# Nanobody mutations against a Thalassotalea DUF3887 domain-containing protein

Target sequence: MLKRIFVLLPLILSSPFTFAEENEVSGSVVDIPLTNDAKVFSRYDDDFPAILTFFSQLSEAEIKSFYDEQLGAPVSSETVYGRLELKYSQDNKSFRVIIDSLQENHREVDVLVSE

Starting nanobody (VHH) sequence: QVQLVESGGGLVQAGGSLRLSCAASGRTLGKYLMGWFRQAQGKEREFVATIRWSDGSTYYTNSVKGRFTISRDDATNTVYLQMNSLKPEDTAIYYCAAAVVVGSRDYEEEDRYDYWGQGTQVTVSS

This is the structural model for those sequences.
Amino acid sequence: MLKRIFVLLPLILSSPFTFAEENEVSGSVVDIPLTNDAKVFSRYDDDFPAILTFFSQLSEAEIKSFYDEQLGAPVSSETVYGRLELKYSQDNKSFRVIIDSLQENHREVDVLVSE
Amino acid sequence: QVQLVESGGGLVQAGGSLRLSCAASGRTLGKYLMGWFRQAQGKEREFVATIRWSDGSTYYTNSVKGRFTISRDDATNTVYLQMNSLKPEDTAIYYCAAAVVVGSRDYEEEDRYDYWGQGTQVTVSS
């Protein structure tokens, strides 16, 4: 008869090791890719539609290439009100990436995600 | 999604006042522009006013500046349009609208607004 089953107490500390804190950002509904140099200005991603705004010193073409690589070929690419708007479809979500190049050496990038 | 319900429309004499209300349901509003458009019979819908929820910044079309005031109430998730010194040319269906804020983009472009109410009629008689 083996009675090592009483290795009991572990349960006492069961609560703290919440695997939930392991790798999950519990407040965000989507992971929005950011360029390596991104300086996040604002983030509202706790429900859909989600929006993230950041600044980058990368060129418009470099930012486009980054999102093409992350999200696949865009569904559309057009200039609207002087800004490049890229639309992607991934995982049943719509990504709109809007790149504003009005300032020298700085681009404002808005990423809007809808289900 | 965001649902918007307008109220407060009606018939008023020129020079009078009305206050429109727009209740927004079910959300954290910090990421939204919320505002008003109007459409007179036979004309395209036009921008009236908008407010950025996060900081209360306001924007108005020129023809209403000084007469209309947009405001918000965080406690009730409600946007108001106080319309004073009303003129017959203010007669229109007024629509509440909401958009996720996207940078410094033009807030007067209706195709940027993703959520719309059903509209409320304002009629200004001479």

The site on this DUF3887 domain-containing protein lies mostly on strands. They carry aromatic and aliphatic residues (F41, Y44, I51, L52, V80, I98, L112) and a charged group (R83, E85, R96, E108, D110), while loops contribute D47, F48, P49 and Y81.

All structures and binding effects described here are computed predictions, not experimental measurements. Residues are numbered sequentially along each chain, without an antibody numbering scheme. Each design is made from the best one so far, called the reference, and compared with it. Mutations are always in the binder.

## The CDR1 and CDR3 loops

Design 1 carries G30->Q in CDR1 and V102->E in CDR3, and its predicted binding is weakened relative to the starting nanobody. Both mutations add polar side chains, one of them charged. Neither this design nor the start can be placed reliably on the target, so no contacts explain the difference.

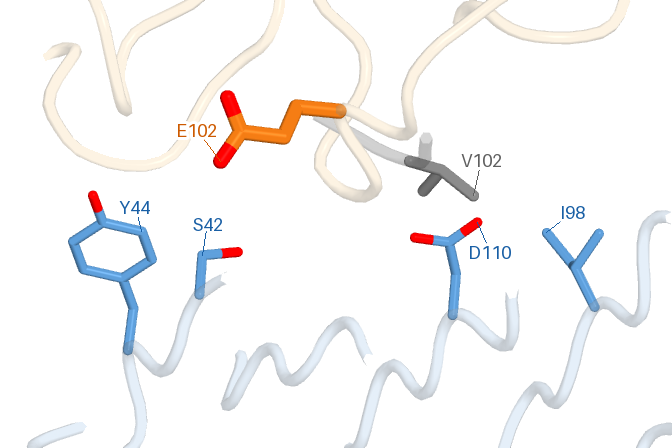
V102->E near target S42, Y44, I98 and D110, with the old side chain gray, the new one orange and target residues blue. The close-ups each come from a single predicted structure, whose polar contacts are dashed; only those that persist from model to model count as bonds in the text.

Provided G30->Q and Y32->F are present in CDR1, as in design 2, the binder's hold on the target is expected to loosen. The binding geometry is again unresolved. G30->Q is common to both designs but never appears alone, so its share is unknown. The start remains the reference.

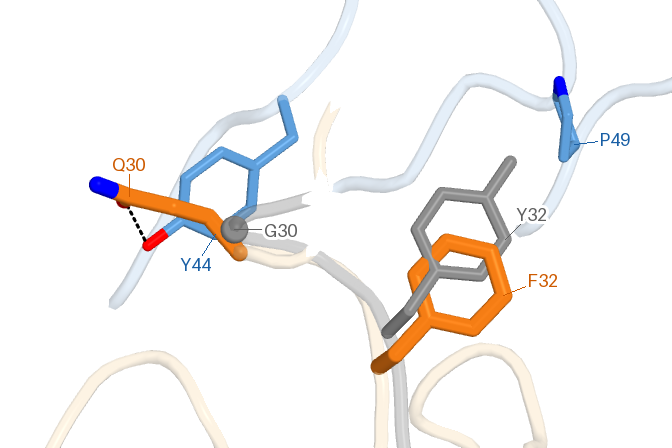
G30->Q and Y32->F with target Y44 and P49.

In design 3, the CDR3 mutations V102->A and E109->P probably leave the binder attached far more tightly, according to the prediction. A well-defined pose now emerges. Binder A102 hydrogen bonds through its backbone to target S42 and rests against target Y44 and I51, while binder P109 meets target Y81.

The small alanine may let the backbone approach the strands, and proline may stiffen the loop while offering a nonpolar surface to the aromatic ring. Their contributions cannot be separated, and both pass into the new reference.

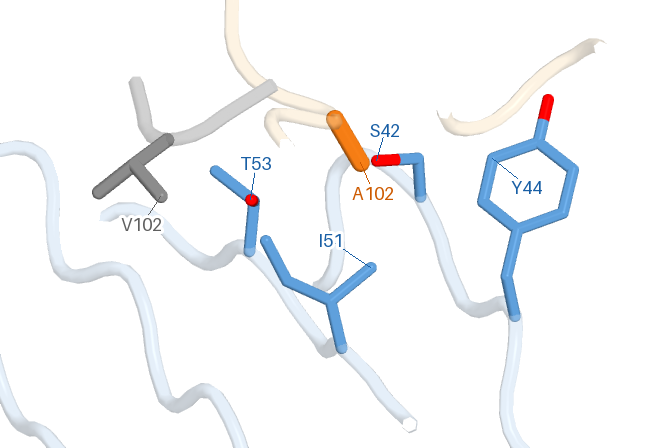
V102->A with target S42, Y44, I51 and T53, the two binders superimposed.

Consider design 4, with G30->I in CDR1 and G103->H in CDR3. Its predicted affinity is raised relative to the reference. Binder G30 only grazes target Y44, whereas I30 lies against it. Binder H103 settles on target T53, replacing the glycine's glancing contacts with target F41, S42, T53, E108 and D110.

Elsewhere, binder A102 adds packing with target S42 and L52, and binder R27 hydrogen bonds to the backbone of target F48. Binder S104 loses its hydrogen bonds to target E108, and binder R105 its salt bridge to target D100. Fuller packing appears to outweigh these polar losses. This design becomes the reference.

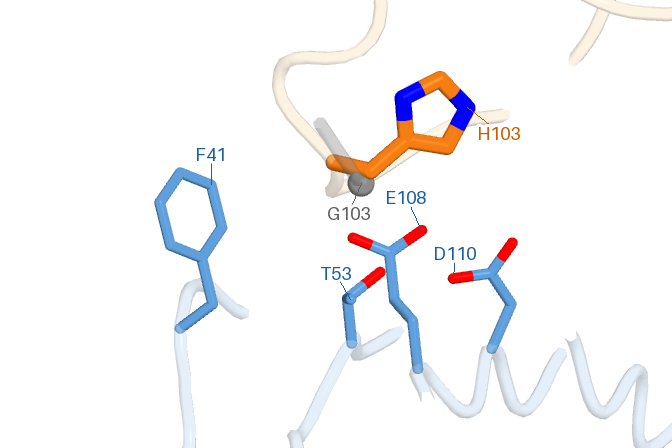
G103->H with target F41, T53, E108 and D110.

## CDR3 and the target's charged strands

Design 5 combines S104->R and E108->Q in CDR3, a pair expected to weaken the complex greatly. Binder S104 touches target F41, whereas R104 lies against target E108. The binder's own E108 forms a salt bridge with target R83, despite sitting near the like-charged target D110, and the neutral Q108 finds no lasting partner.

The pose shifts, bringing binder H103 onto target R83 and I98, while binder A102 loses its packing with target S42 and Y44. Either the bulky arginine or the missing acid could displace the loop. Neither mutation is kept.

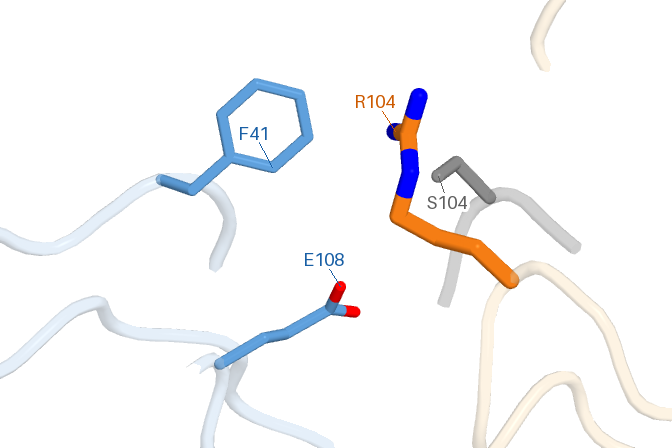
S104->R with target F41 and E108, the two binders superimposed.

The computed effect of I30->V and E108->Y on binding, in design 6, is strongly detrimental. Valine shortens the side chain that meets target Y44, and tyrosine puts a large neutral ring in place of the acid paired with target R83. No dependable pose remains to show which matters more, and the reference stands.

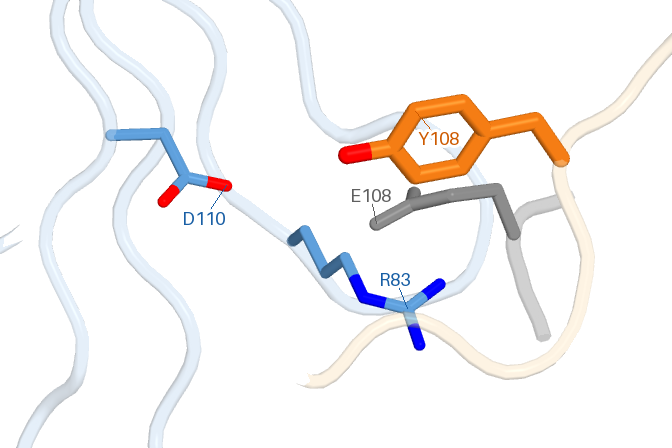
Binder E108->Y with target R83 and D110.

Design 7 carries V100->W and R112->Q in CDR3, and its predicted binding is greatly weakened relative to the reference. Binder W100 touches the same target residues as the valine: P49, I51 and L112. Binder R112, though close to the positive target R83 and R96, lies along target I98 and pairs with target D110. Q112 exchanges these interactions for a hydrogen bond to target R96.

Binder A102 also loses packing with target S42 and Y44. The tryptophan may prop the loop away from the strands, or the lost salt bridge may be responsible. Both mutations are dropped.

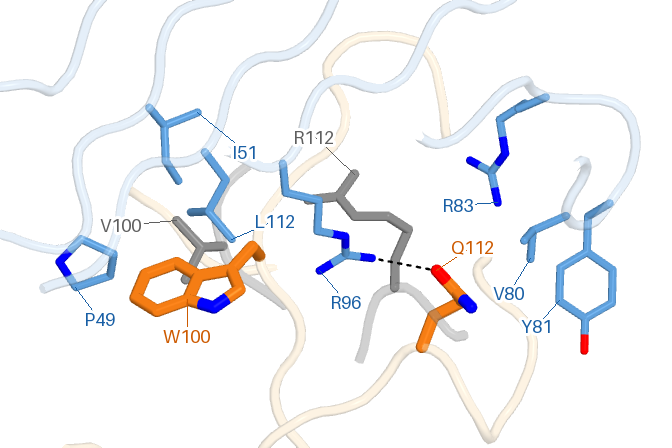
V100->W and R112->Q with target P49, I51, R83, R96 and L112.

With R112->M and D114->F present in CDR3, design 8 is predicted to hold the target far more loosely. The mutations remove the charges behind two salt bridges, binder R112 to target D110 and binder D114 to target R96, and the binder can no longer be positioned reliably. Hydrophobic side chains seem poor substitutes on this charged surface, and the reference is retained.

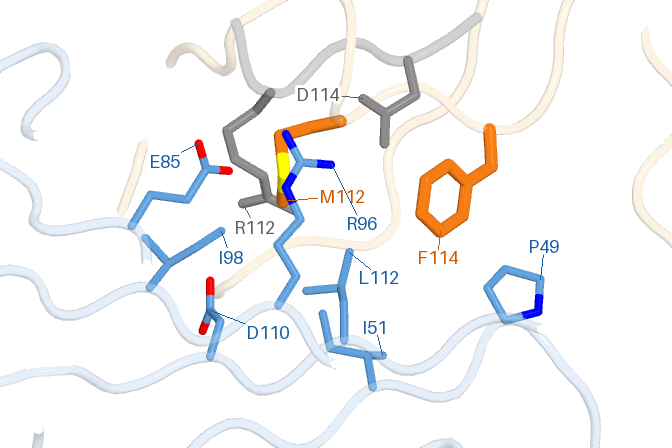
R112->M and D114->F with target E85, R96, I98, D110 and L112.

In design 9, E108->D and P109->Y probably leave binding about as tight as before, as modelled. The shorter binder D108 has no stable target contact, while Y109 keeps the proline's contact with target Y81 but not with R83. In a shifted pose, binder K31 gains packing with target P49 and I51, and binder V101 takes over from A102 against target Y44.

The salt bridge to target R83 is therefore dispensable here, perhaps because the new packing compensates or because the loop keeps its negative charge. Design 4 remains the reference.

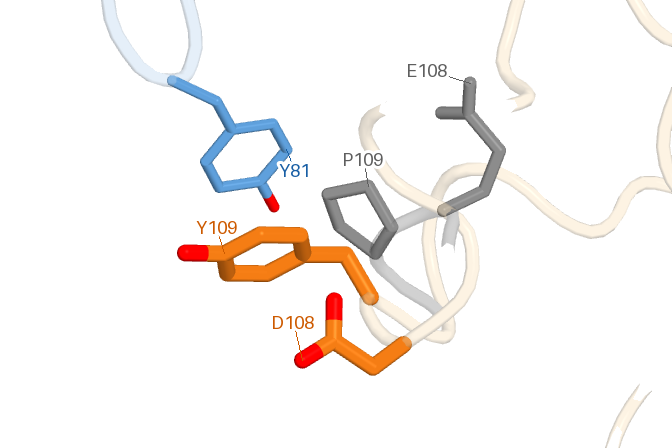
Binder E108->D and P109->Y with target Y81, the two binders superimposed.

## The surfaces around target Y44 and Y81

Consider design 10, with R27->F in CDR1 and D111->Y in CDR3. Relative to the reference, its computed affinity is raised. Binder D111 contacts target V80 and Y81 and makes a backbone hydrogen bond to target R96, but sits near the negative target E85. Y111 gives up that bond and keeps the packing without the like-charge pairing, a plausible source of the gain.

Binder F27 lacks the arginine's bond to the target F48 backbone and has no persistent contact, although its neighbour T28 gains a hydrogen bond to target D47. Either mutation may contribute, and both enter the reference.

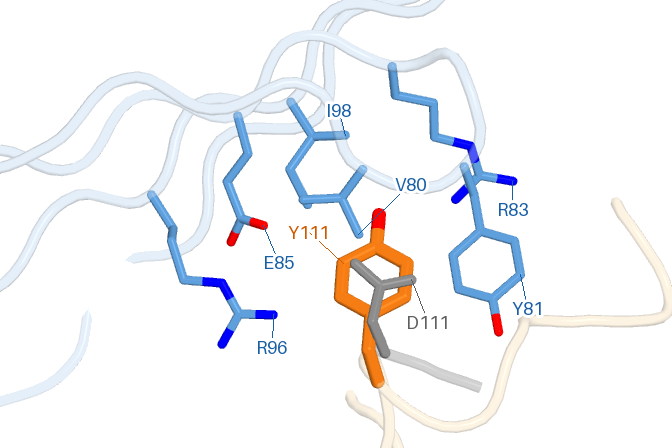
D111->Y with target V80, Y81, E85 and R96.

Design 11 combines P109->N and Y111->F in CDR3, a pair expected to weaken the complex severely. In the reference, both positions lean on target Y81, and binder Y111 also meets target V80. The variant has no trustworthy pose. Losing the proline's rigidity or the tyrosine's hydroxyl could be responsible, although that hydroxyl shows no specific bond to the target. Neither mutation is kept.

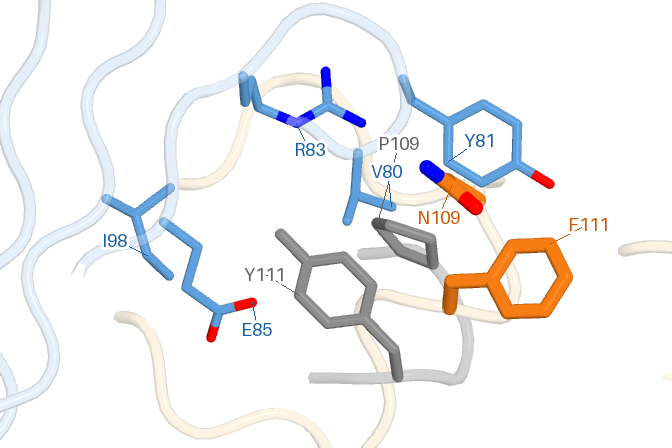
P109->N and Y111->F with target V80, Y81, R83 and E85.

The predicted effect of H103->N and P109->E on binding, in design 12, is highly unfavorable. Binder N103 trades the histidine's packing with target T53 for a hydrogen bond to target D110, and binder E109 still touches target Y81. New salt bridges join binder R105 to target D100 and binder D106 to target R83.

However, binder A102 loses its backbone bond to target S42 and its packing with target Y44 and L52. Added polar contacts apparently cannot replace close seating on the strands. The reference stands.

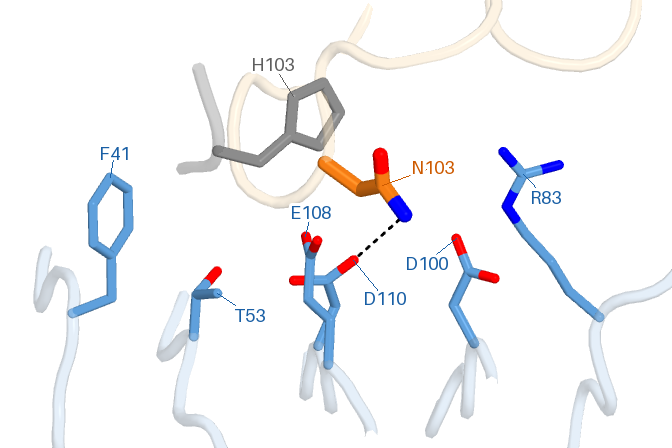
H103->N with target F41, T53, R83, D100 and D110.

Design 13 carries K31->S in CDR1 and V100->T in CDR3, and its modelled binding is sharply weakened. In the reference, binder K31 lies along target Y44, forms a salt bridge with target D47, and hydrogen bonds to the target backbone at D47 and P49. Serine has neither its reach nor its charge. Threonine introduces a hydroxyl where binder V100 meets the nonpolar target P49, I51 and L112. The pose becomes uncertain, and both mutations are discarded.

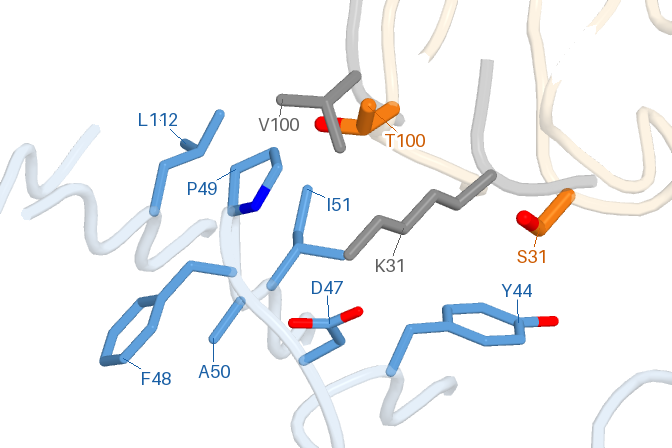
K31->S and V100->T with target Y44, D47, P49, I51 and L112.

When I30->L and E108->P are present, as in design 14, the binder's grip is expected to loosen greatly. Leucine moves the branch point of the side chain facing target Y44. Proline removes the acid that pairs with target R83 and constrains the backbone beside binder P109, which may distort CDR3. No reliable placement is found, and the reference is unchanged.

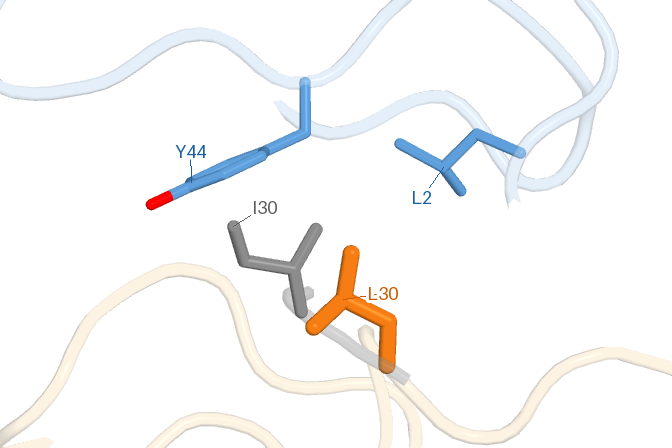
I30->L with target L2 and Y44.

In design 15, I30->L and Y111->L probably leave the binder attached far less tightly, by prediction. The isoleucine against target Y44 and the ring against target V80 and Y81 both give way to leucine, and the pose is unresolved. Because leucine is nonpolar, the result suggests that shape matters as well as hydrophobicity at one or both positions. Neither mutation is retained.

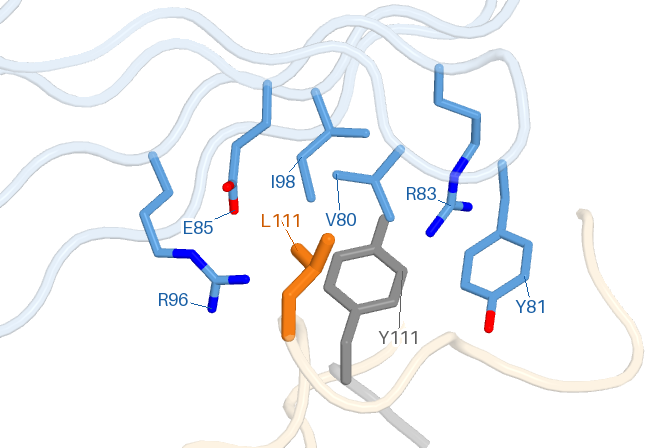
Y111->L with target V80, Y81, E85 and R96.

Consider design 16, with I30->N in CDR1 and D114->N in CDR3. Its predicted affinity is greatly lowered relative to the reference. One amide replaces a nonpolar contact with target Y44. The other keeps roughly the aspartate's shape but lacks the charge for the salt bridge to target R96. Either loss could explain the absence of a clear pose, and the reference stands.

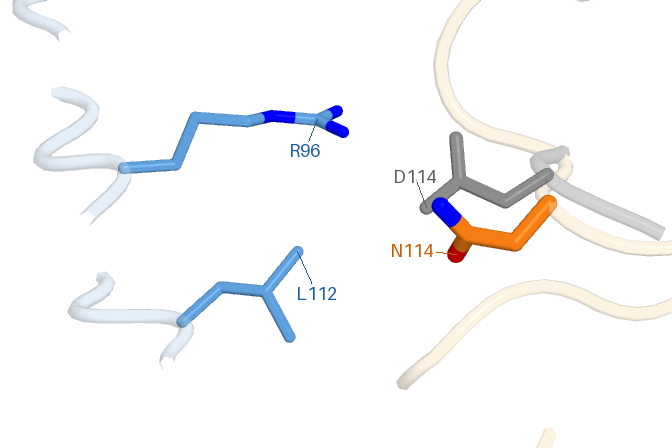
D114->N with target R96 and L112, the two binders superimposed.

## The whole interface

Design 10 is the best overall, with a confidently modelled interface and far better predicted binding than the start. It carries R27->F, G30->I, V102->A, G103->H, E109->P and D111->Y.

Final sequence: QVQLVESGGGLVQAGGSLRLSCAASGFTLIKYLMGWFRQAQGKEREFVATIRWSDGSTYYTNSVKGRFTISRDDATNTVYLQMNSLKPEDTAIYYCAAAVVAHSRDYEPEYRYDYWGQGTQVTVSS

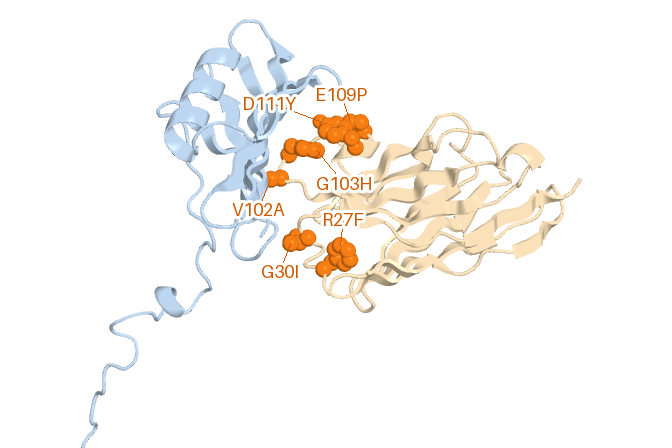
The final complex, with the target pale blue, the binder pale orange and side chains that differ from the start as orange spheres.

The predictions favor a CDR3 that sits close against the target's strands, supported by CDR1. Since all mutations come in pairs, preferences at single positions are inferences.

Around target Y44 and D47, the favored binder has isoleucine at 30 for packing, a long positive side chain at 31 and a hydrogen-bonding T28. F27 makes no steady contact. On the strands, the binder has a compact nonpolar V100 against target P49, I51 and L112, and a small A102 whose backbone reaches target S42. Binder H103 and S104 cover target T53 and F41.

Near target V80 and Y81, the predictions favor rings in the binder: tyrosine at 111 and proline at 109, where tyrosine is also tolerated in one pairing. The charged surface is matched by binder R105 with target E108 and D110, binder E108 with target R83, and binder D114 with target R96, while binder R112 lies along target I98.

The binder changes to avoid, on these predictions, are removing the charge at 31, 108, 112 or 114, placing bulky or polar residues at 100, and putting flexible polar residues at 109. Even conservative replacements for I30 or Y111 appear only in designs with much weaker predicted binding. Extra salt bridges seem a poor trade when they come at the cost of binder A102's hold on the strands.